Interviewer: The target is a bacterial DinB-like domain-containing protein, and the site is mostly helices with some neighbouring loops.

Its sequence: MNPYLARIIGLLGERDPLACLAATPQQLEALLPRLEPEKSYGPGKWTAREIVCHLADTELAMGFRIRQTLAVDNPTVQPFDQEAWAKRYAGLPLPLALETFRALRAWNLALVSTLGDEELERTYYHPEREEWESLRMLLRFVAGHDLNHLAQLEQIAKETV

The starting minibinder, 63 residues long: VSDDSPGGDDGDRNPAIVAIARRRASPEAEAALIDALIEKLSGSGSPADQVTLAVLQRVKRRR

Structure prediction before any mutation:
Amino acid sequence: MNPYLARIIGLLGERDPLACLAATPQQLEALLPRLEPEKSYGPGKWTAREIVCHLADTELAMGFRIRQTLAVDNPTVQPFDQEAWAKRYAGLPLPLALETFRALRAWNLALVSTLGDEELERTYYHPEREEWESLRMLLRFVAGHDLNHLAQLEQIAKETV
Amino acid sequence: VSDDSPGGDDGDRNPAIVAIARRRASPEAEAALIDALIEKLSGSGSPADQVTLAVLQRVKRRR
């Protein structure tokens, strides 16, 4: 397993990924009033705006990957460059990014909730990580990814007056 | 951090961020959050909230 993927999945541990995924939109909504959009938790780190925009865009990308892997046997997925995408986030409305994330997460969970073990064991090839990954691994990764960014946003919220 | 291209801020290497993330993922935190969200969302007419509620109720039944 790719080391980055393993670190992010490791944040989830043995937790059920579906519970984590389902809870994230409300946790983001709870943090929103305490987030100054241009604040970060340290020098050179993403701002709250960038993190929430990134969550929305990641959900868009992962939603397509889920559907591609259900429709195509063993596809090669398109990686995305999060730094390049984040260059477009200046001035994007943080509340809209949260609404977009909430809608996409619900849509993806509605689909994922129909899947059994056979569908969850379907695989795709990740060309930058150079490995085969299952939909089950992807859901665990997205859940750990949520936990990581929620923690960053919580730190920003603590530093906001 | 995206899953596809390592880069930018990656809180998974920051001990303070990792500690917060693991606290949020603890069994106690998860159980309390599931119960709180089921209660909060039970009266919602939002289709997105109804999907969330259904997932959380199913996870709770399996515990």

How is each candidate judged?

Designer: Against the running best, initially this starting design. Structures and outcomes alike come from computational prediction, with nothing measured in an assay.

Interviewer: Is binding impaired by R24H, E30I and L56T?

Designer: Yes, severely, in the prediction. His24 and Ile30 lose salt bridges to target Glu154 and Arg15, though both keep some contact, and Thr56 only grazes target Ala22. No single swap can be blamed.

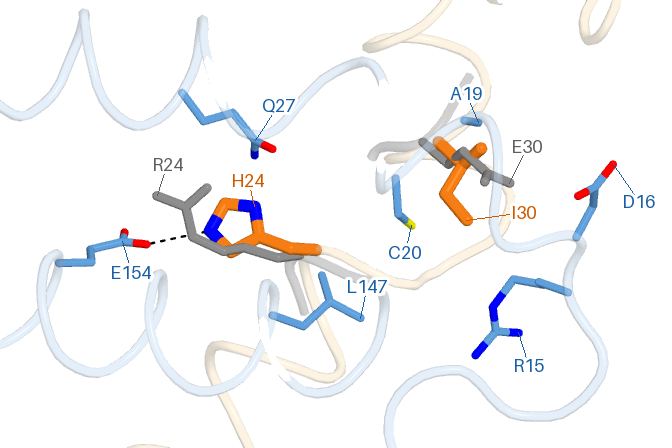
R24H and E30I near target Arg15, Gln27 and Glu154, with old side chains gray, new ones orange and target residues blue. In every panel, a dashed line is a polar contact in that particular model; the text counts only contacts that most of the models share.

Interviewer: Would I regret ordering V1Y, D4Y and A25Y?

Designer: Probably; predicted binding gets worse. Tyr1 reaches target Asp81, but position 4 trades its salt bridge with target Arg65 for contact with the target's Tyr4. Tyr25 loses the backbone hydrogen bond to target Arg15.

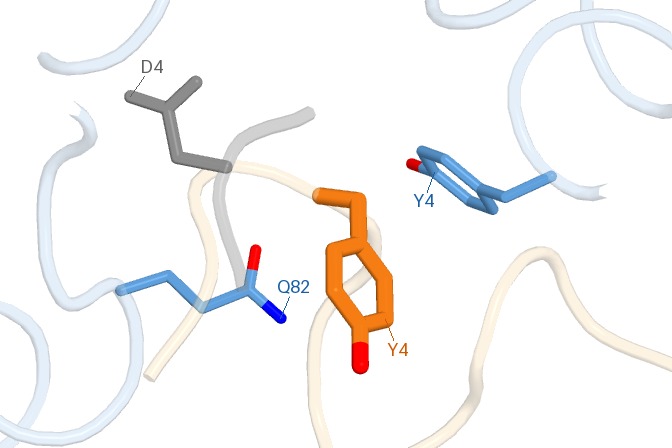
D4Y beside target Tyr4 and Gln82.

Interviewer: Does S26A make this binder stickier?

Designer: No, it is modelled as about equally sticky. Either side chain in this loop merely brushes target Arg15, so the hydroxyl seems dispensable.

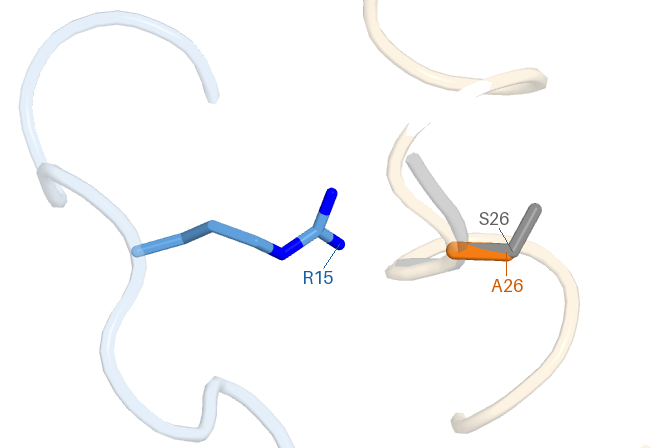
S26A beside target Arg15.

Interviewer: How does D9N affect the thermodynamic favourability of binding?

Designer: It is predicted to be essentially unaffected. Loop residue Asp9 hydrogen-bonds to target Tyr41 and Gln152. Asn9 keeps a backbone bond to the latter and settles against target Lys45 and Trp46, apparently an even trade.

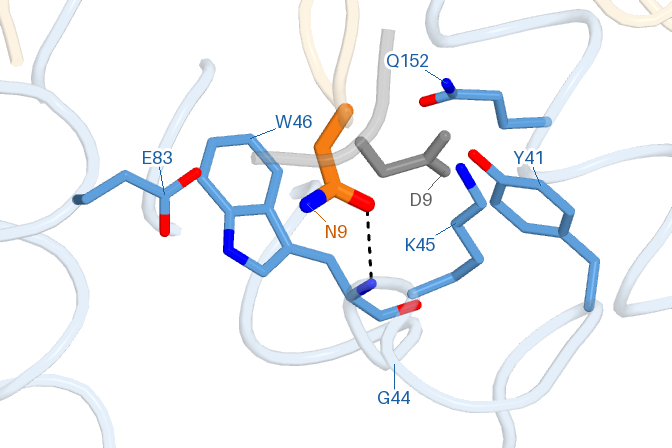
D9N among target Tyr41, Lys45, Trp46 and Gln152.

Interviewer: Do D12Q, A25R and R62K compromise binding relative to the running best?

Designer: Yes, heavily, by prediction. Gln12 and Lys62 lose salt bridges to target Arg7 and Asp16. Arg25, in the first helix, puts a positive charge beside target Arg15, which probably repels it.

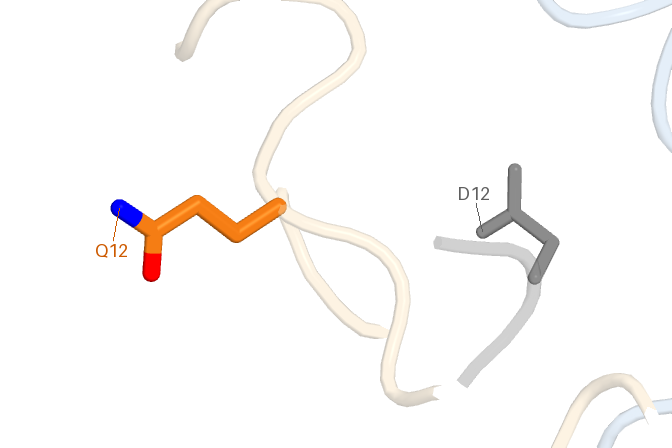
D12Q, with no target residue near enough to draw.

Interviewer: Is binding impaired by I20P, R23K and E30D?

Designer: Yes, the computed loss is large. Positions 20 and 23 let go of the target's Ala151 and Glu154 patch, Asp30 loses the bridge to target Arg15, and the binder shifts. Proline may disrupt the first helix.

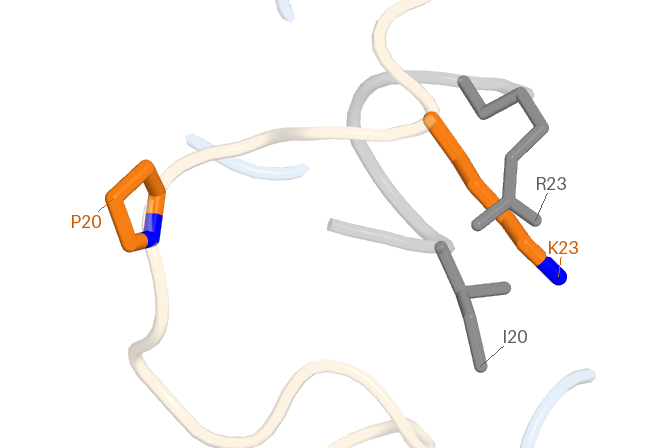
I20P and R23K, with no target residue in drawing range.

Interviewer: Would I regret ordering S5G, I17T and V51A?

Designer: Probably; expected binding is much worse. Gly5 gains a backbone bond to target Tyr4, but two helix side chains shrink. Thr17 loses target Tyr41 and Gln152, and Ala51 nearly leaves the patch of target Ala106, Leu109 and Ala110. Reduced hydrophobic burial is a plausible cause.

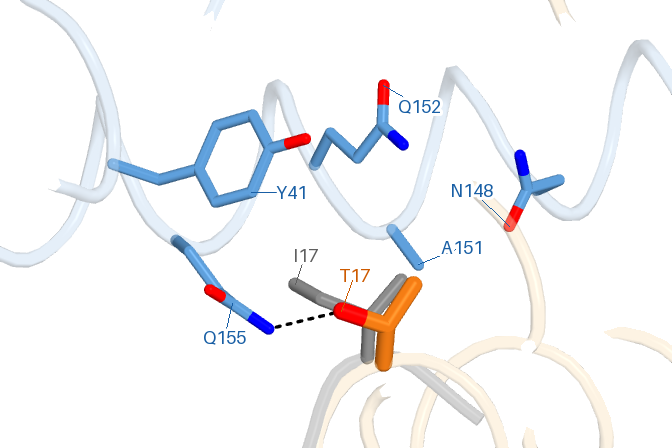
I17T near target Tyr41, Ala151, Gln152 and Gln155.

Interviewer: Do S2G, D3E and D49W make it stickier?

Designer: No, less sticky in the model. Gly2 stays peripheral, while Glu3 keeps the bridges to target Arg65 and Arg129. Trp49 spreads over target Pro25, Gln26 and Glu29 but gives up the salt bridge to target Arg102, perhaps a poor exchange.

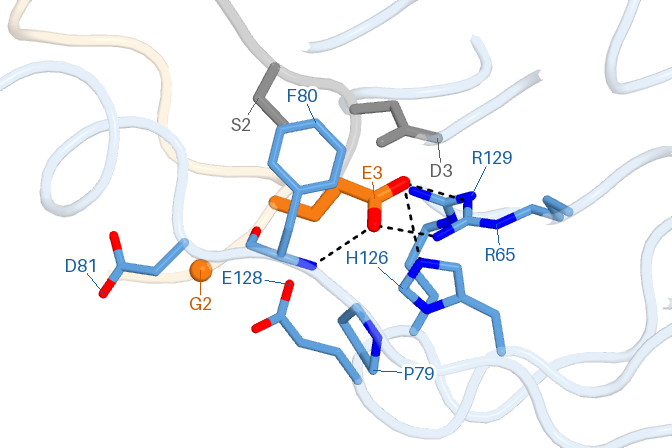
D3E and S2G near target Arg65, Phe80 and Arg129.

Interviewer: What does V55Y do to the favourability of binding?

Designer: Predicted favourability goes down. Val55, in the third helix, rests on target Leu18 and Ala22. Tyrosine exchanges the alanine for target Ser113, suggesting that the ring is too large for valine's place.

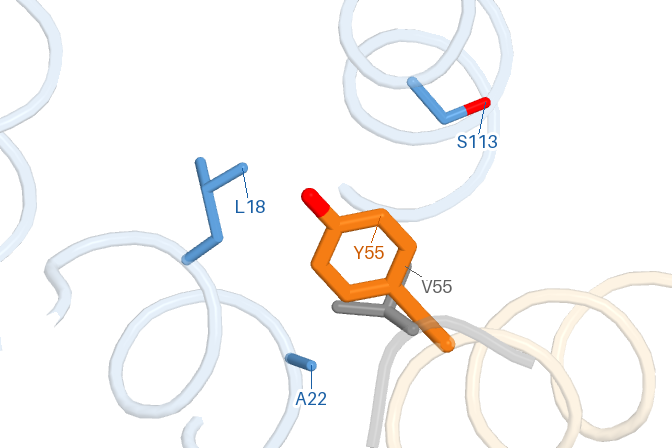
V55Y among target Leu18, Ala22 and Ser113.

Interviewer: Do V18Y, A25Y and V51L compromise binding?

Designer: Yes, they are predicted to. Tyr18 still meets target Leu11, but Tyr25 again loses the backbone bond to target Arg15, and Leu51 loses target Leu109. The extra bulk may fit these helix faces poorly.

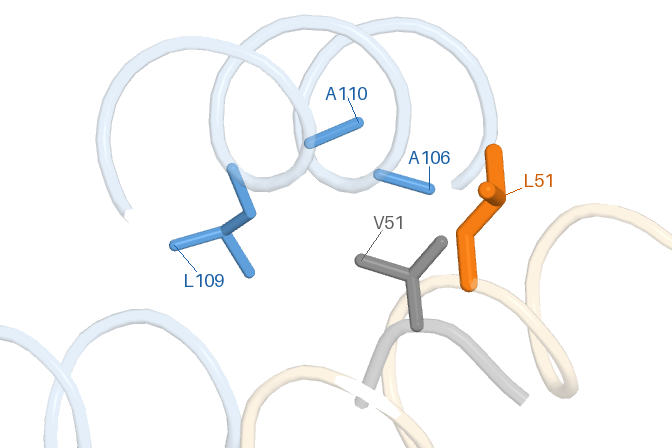
V51L beside target Ala106, Leu109 and Ala110.

Interviewer: Is binding impaired by A21P?

Designer: Yes, modelled binding is greatly impaired. Ala21 nestles against target Leu11 and Leu147; proline holds neither, and the binder moves. Lacking an amide hydrogen, proline probably distorts the first helix.

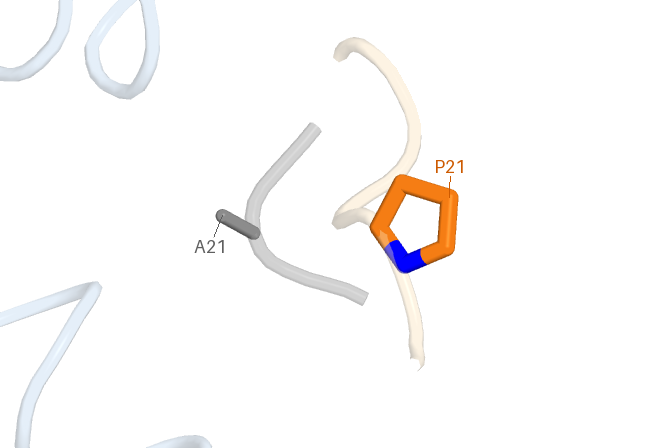
A21P, with no target residue close enough to show.

Interviewer: Would I regret ordering D12N, R13L and D49T?

Designer: Probably; computed binding is far worse. Leu13 lies against target Arg7, Ile8 and Leu11, but Asn12 and Thr49 lose bridges to target Arg7 and Arg102. Binder Ser46 also loses its hydrogen bond to the latter.

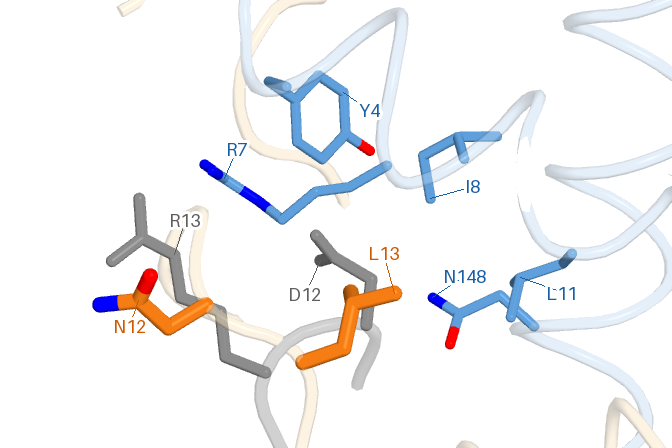
R13L and D12N near target Arg7, Ile8 and Leu11.

Interviewer: Do D4F, R24M and E30M make it stickier?

Designer: Yes, it is predicted to be stickier, and becomes the running best. Phe4 reaches from the loop into a cluster including target Met62, Phe80, Phe141 and His145. Met24 lies along target Leu150, Ala151 and Glu154, and Met30 covers target Ala19 and Cys20. Each replaces a salt bridge, so nonpolar burial seems to pay, though the credit cannot be divided.

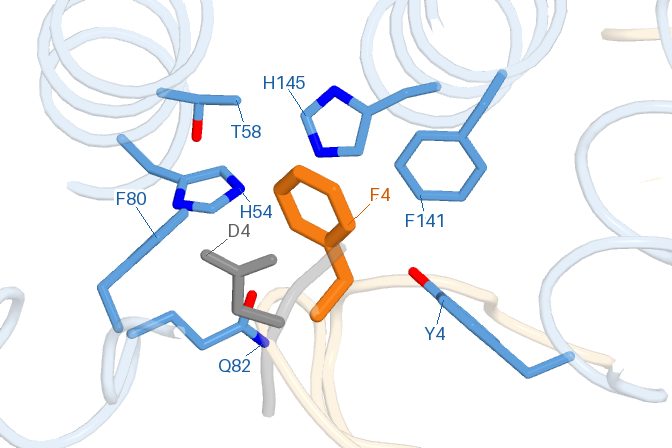
D4F among target Tyr4, Phe80, Phe141 and His145.

Interviewer: How does adding S2T affect the favourability of binding?

Designer: It is about unchanged in the prediction, so serine stays. Contact with target Glu128 becomes a backbone hydrogen bond, and the added methyl appears to offer little.

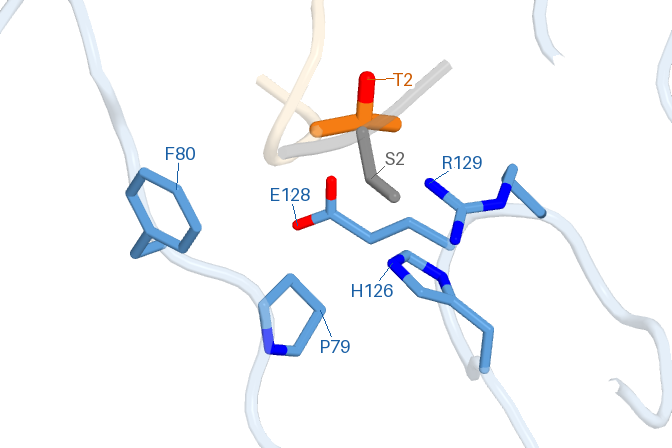
S2T near target His126, Glu128 and Arg129.

Interviewer: Do F4V, R22L and V51F compromise binding relative to the running best?

Designer: Yes, expected binding weakens. Leu22 gains target Leu11, but Phe51 loses target Ala106, and Val4 loses most of the cluster that held phenylalanine. That fits a useful role for the Phe4 ring without isolating it.

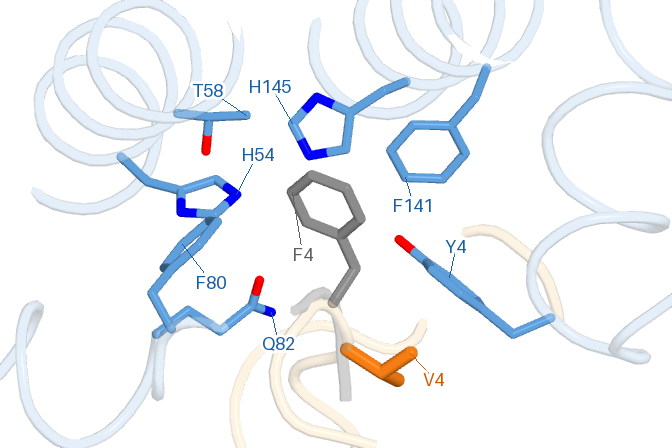
F4V near target Tyr4, Gln82 and Phe141.

Interviewer: Is binding impaired by R13E?

Designer: Not at all; it is predicted to be enhanced, making this the running best. Loop residue Arg13 sits against target Arg7, positive beside positive. Glu13 makes no lasting contact, so the gain plausibly comes from relieving repulsion. Binder Val1 also gains backbone bonds to target Asp81 and Gln82.

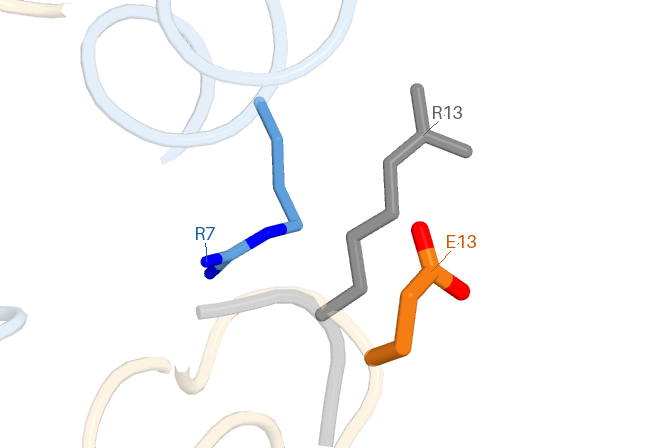
R13E with target Arg7.

Interviewer: Would I regret ordering S2T on this background?

Designer: Not really; computed binding is about the same, and the swap is not kept. Both residues hydrogen-bond to target Glu128, and threonine's added contact with target His126 brings no evident benefit.

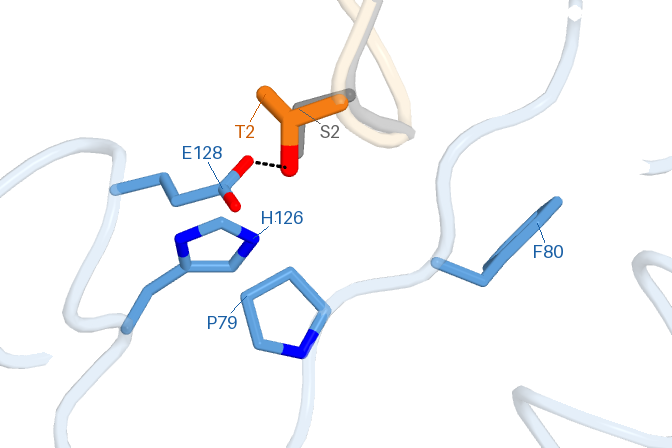
S2T beside target Phe80, His126 and Glu128.

Interviewer: Do S2T, D3E and D9N together make it stickier?

Designer: No, about equally sticky by prediction. Thr2 loosens from target Glu128, Glu3 preserves the bridges to target Arg65 and Arg129, and Asn9 adds hydrogen bonds to target Trp46 and Glu83. These conservative changes seem to balance.

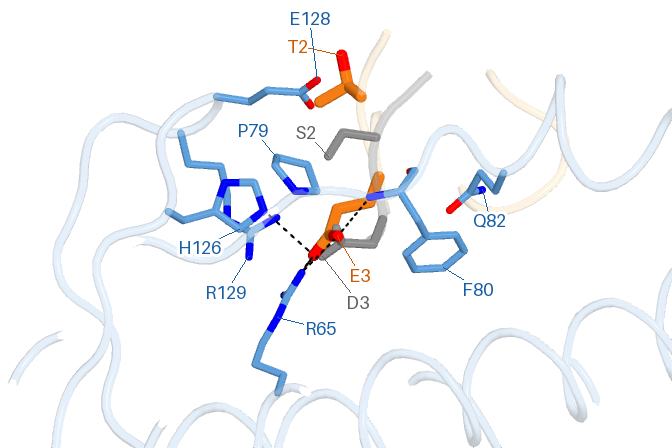
D3E and S2T near target Arg65, Glu128 and Arg129.

Interviewer: Which design is best overall?

Designer: The one carrying D4F, R13E, R24M and E30M. It is predicted to bind better than the start, with a confidently modelled interface.

Its sequence: VSDFSPGGDDGDENPAIVAIARRMASPEAMAALIDALIEKLSGSGSPADQVTLAVLQRVKRRR

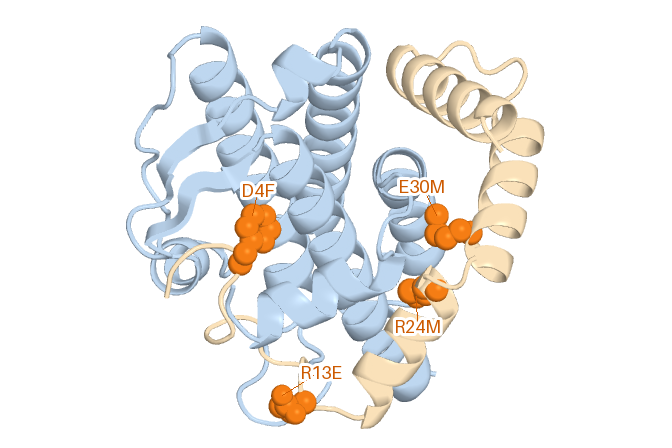
The final complex, with the target pale blue, the binder pale orange and the changed side chains as orange spheres.

Interviewer: What does this target want from a binder?

Designer: In the binder's opening loop, the predictions favour an acid at 3, between target Arg65 and Arg129, and glutamate over arginine at 13, near target Arg7. They favour phenylalanine at 4, against target Met62, Phe141 and His145, together with methionines at helix positions 24 and 30. Candidates with tyrosine or valine at 4 fare worse, though both carry other swaps.

Along the helices, they favour keeping closely fitting nonpolar residues, namely Ile17, Ile20, Ala21, Ala25, Val51 and Val55, plus Asp49 facing target Arg102. Of these, only 21 and 55 are tested alone. Positions 2, 9 and 26 tolerate conservative swaps. The predictions argue against proline in the first helix, positive charge beside the target's arginines, and bulky rings at 25, 51 or 55.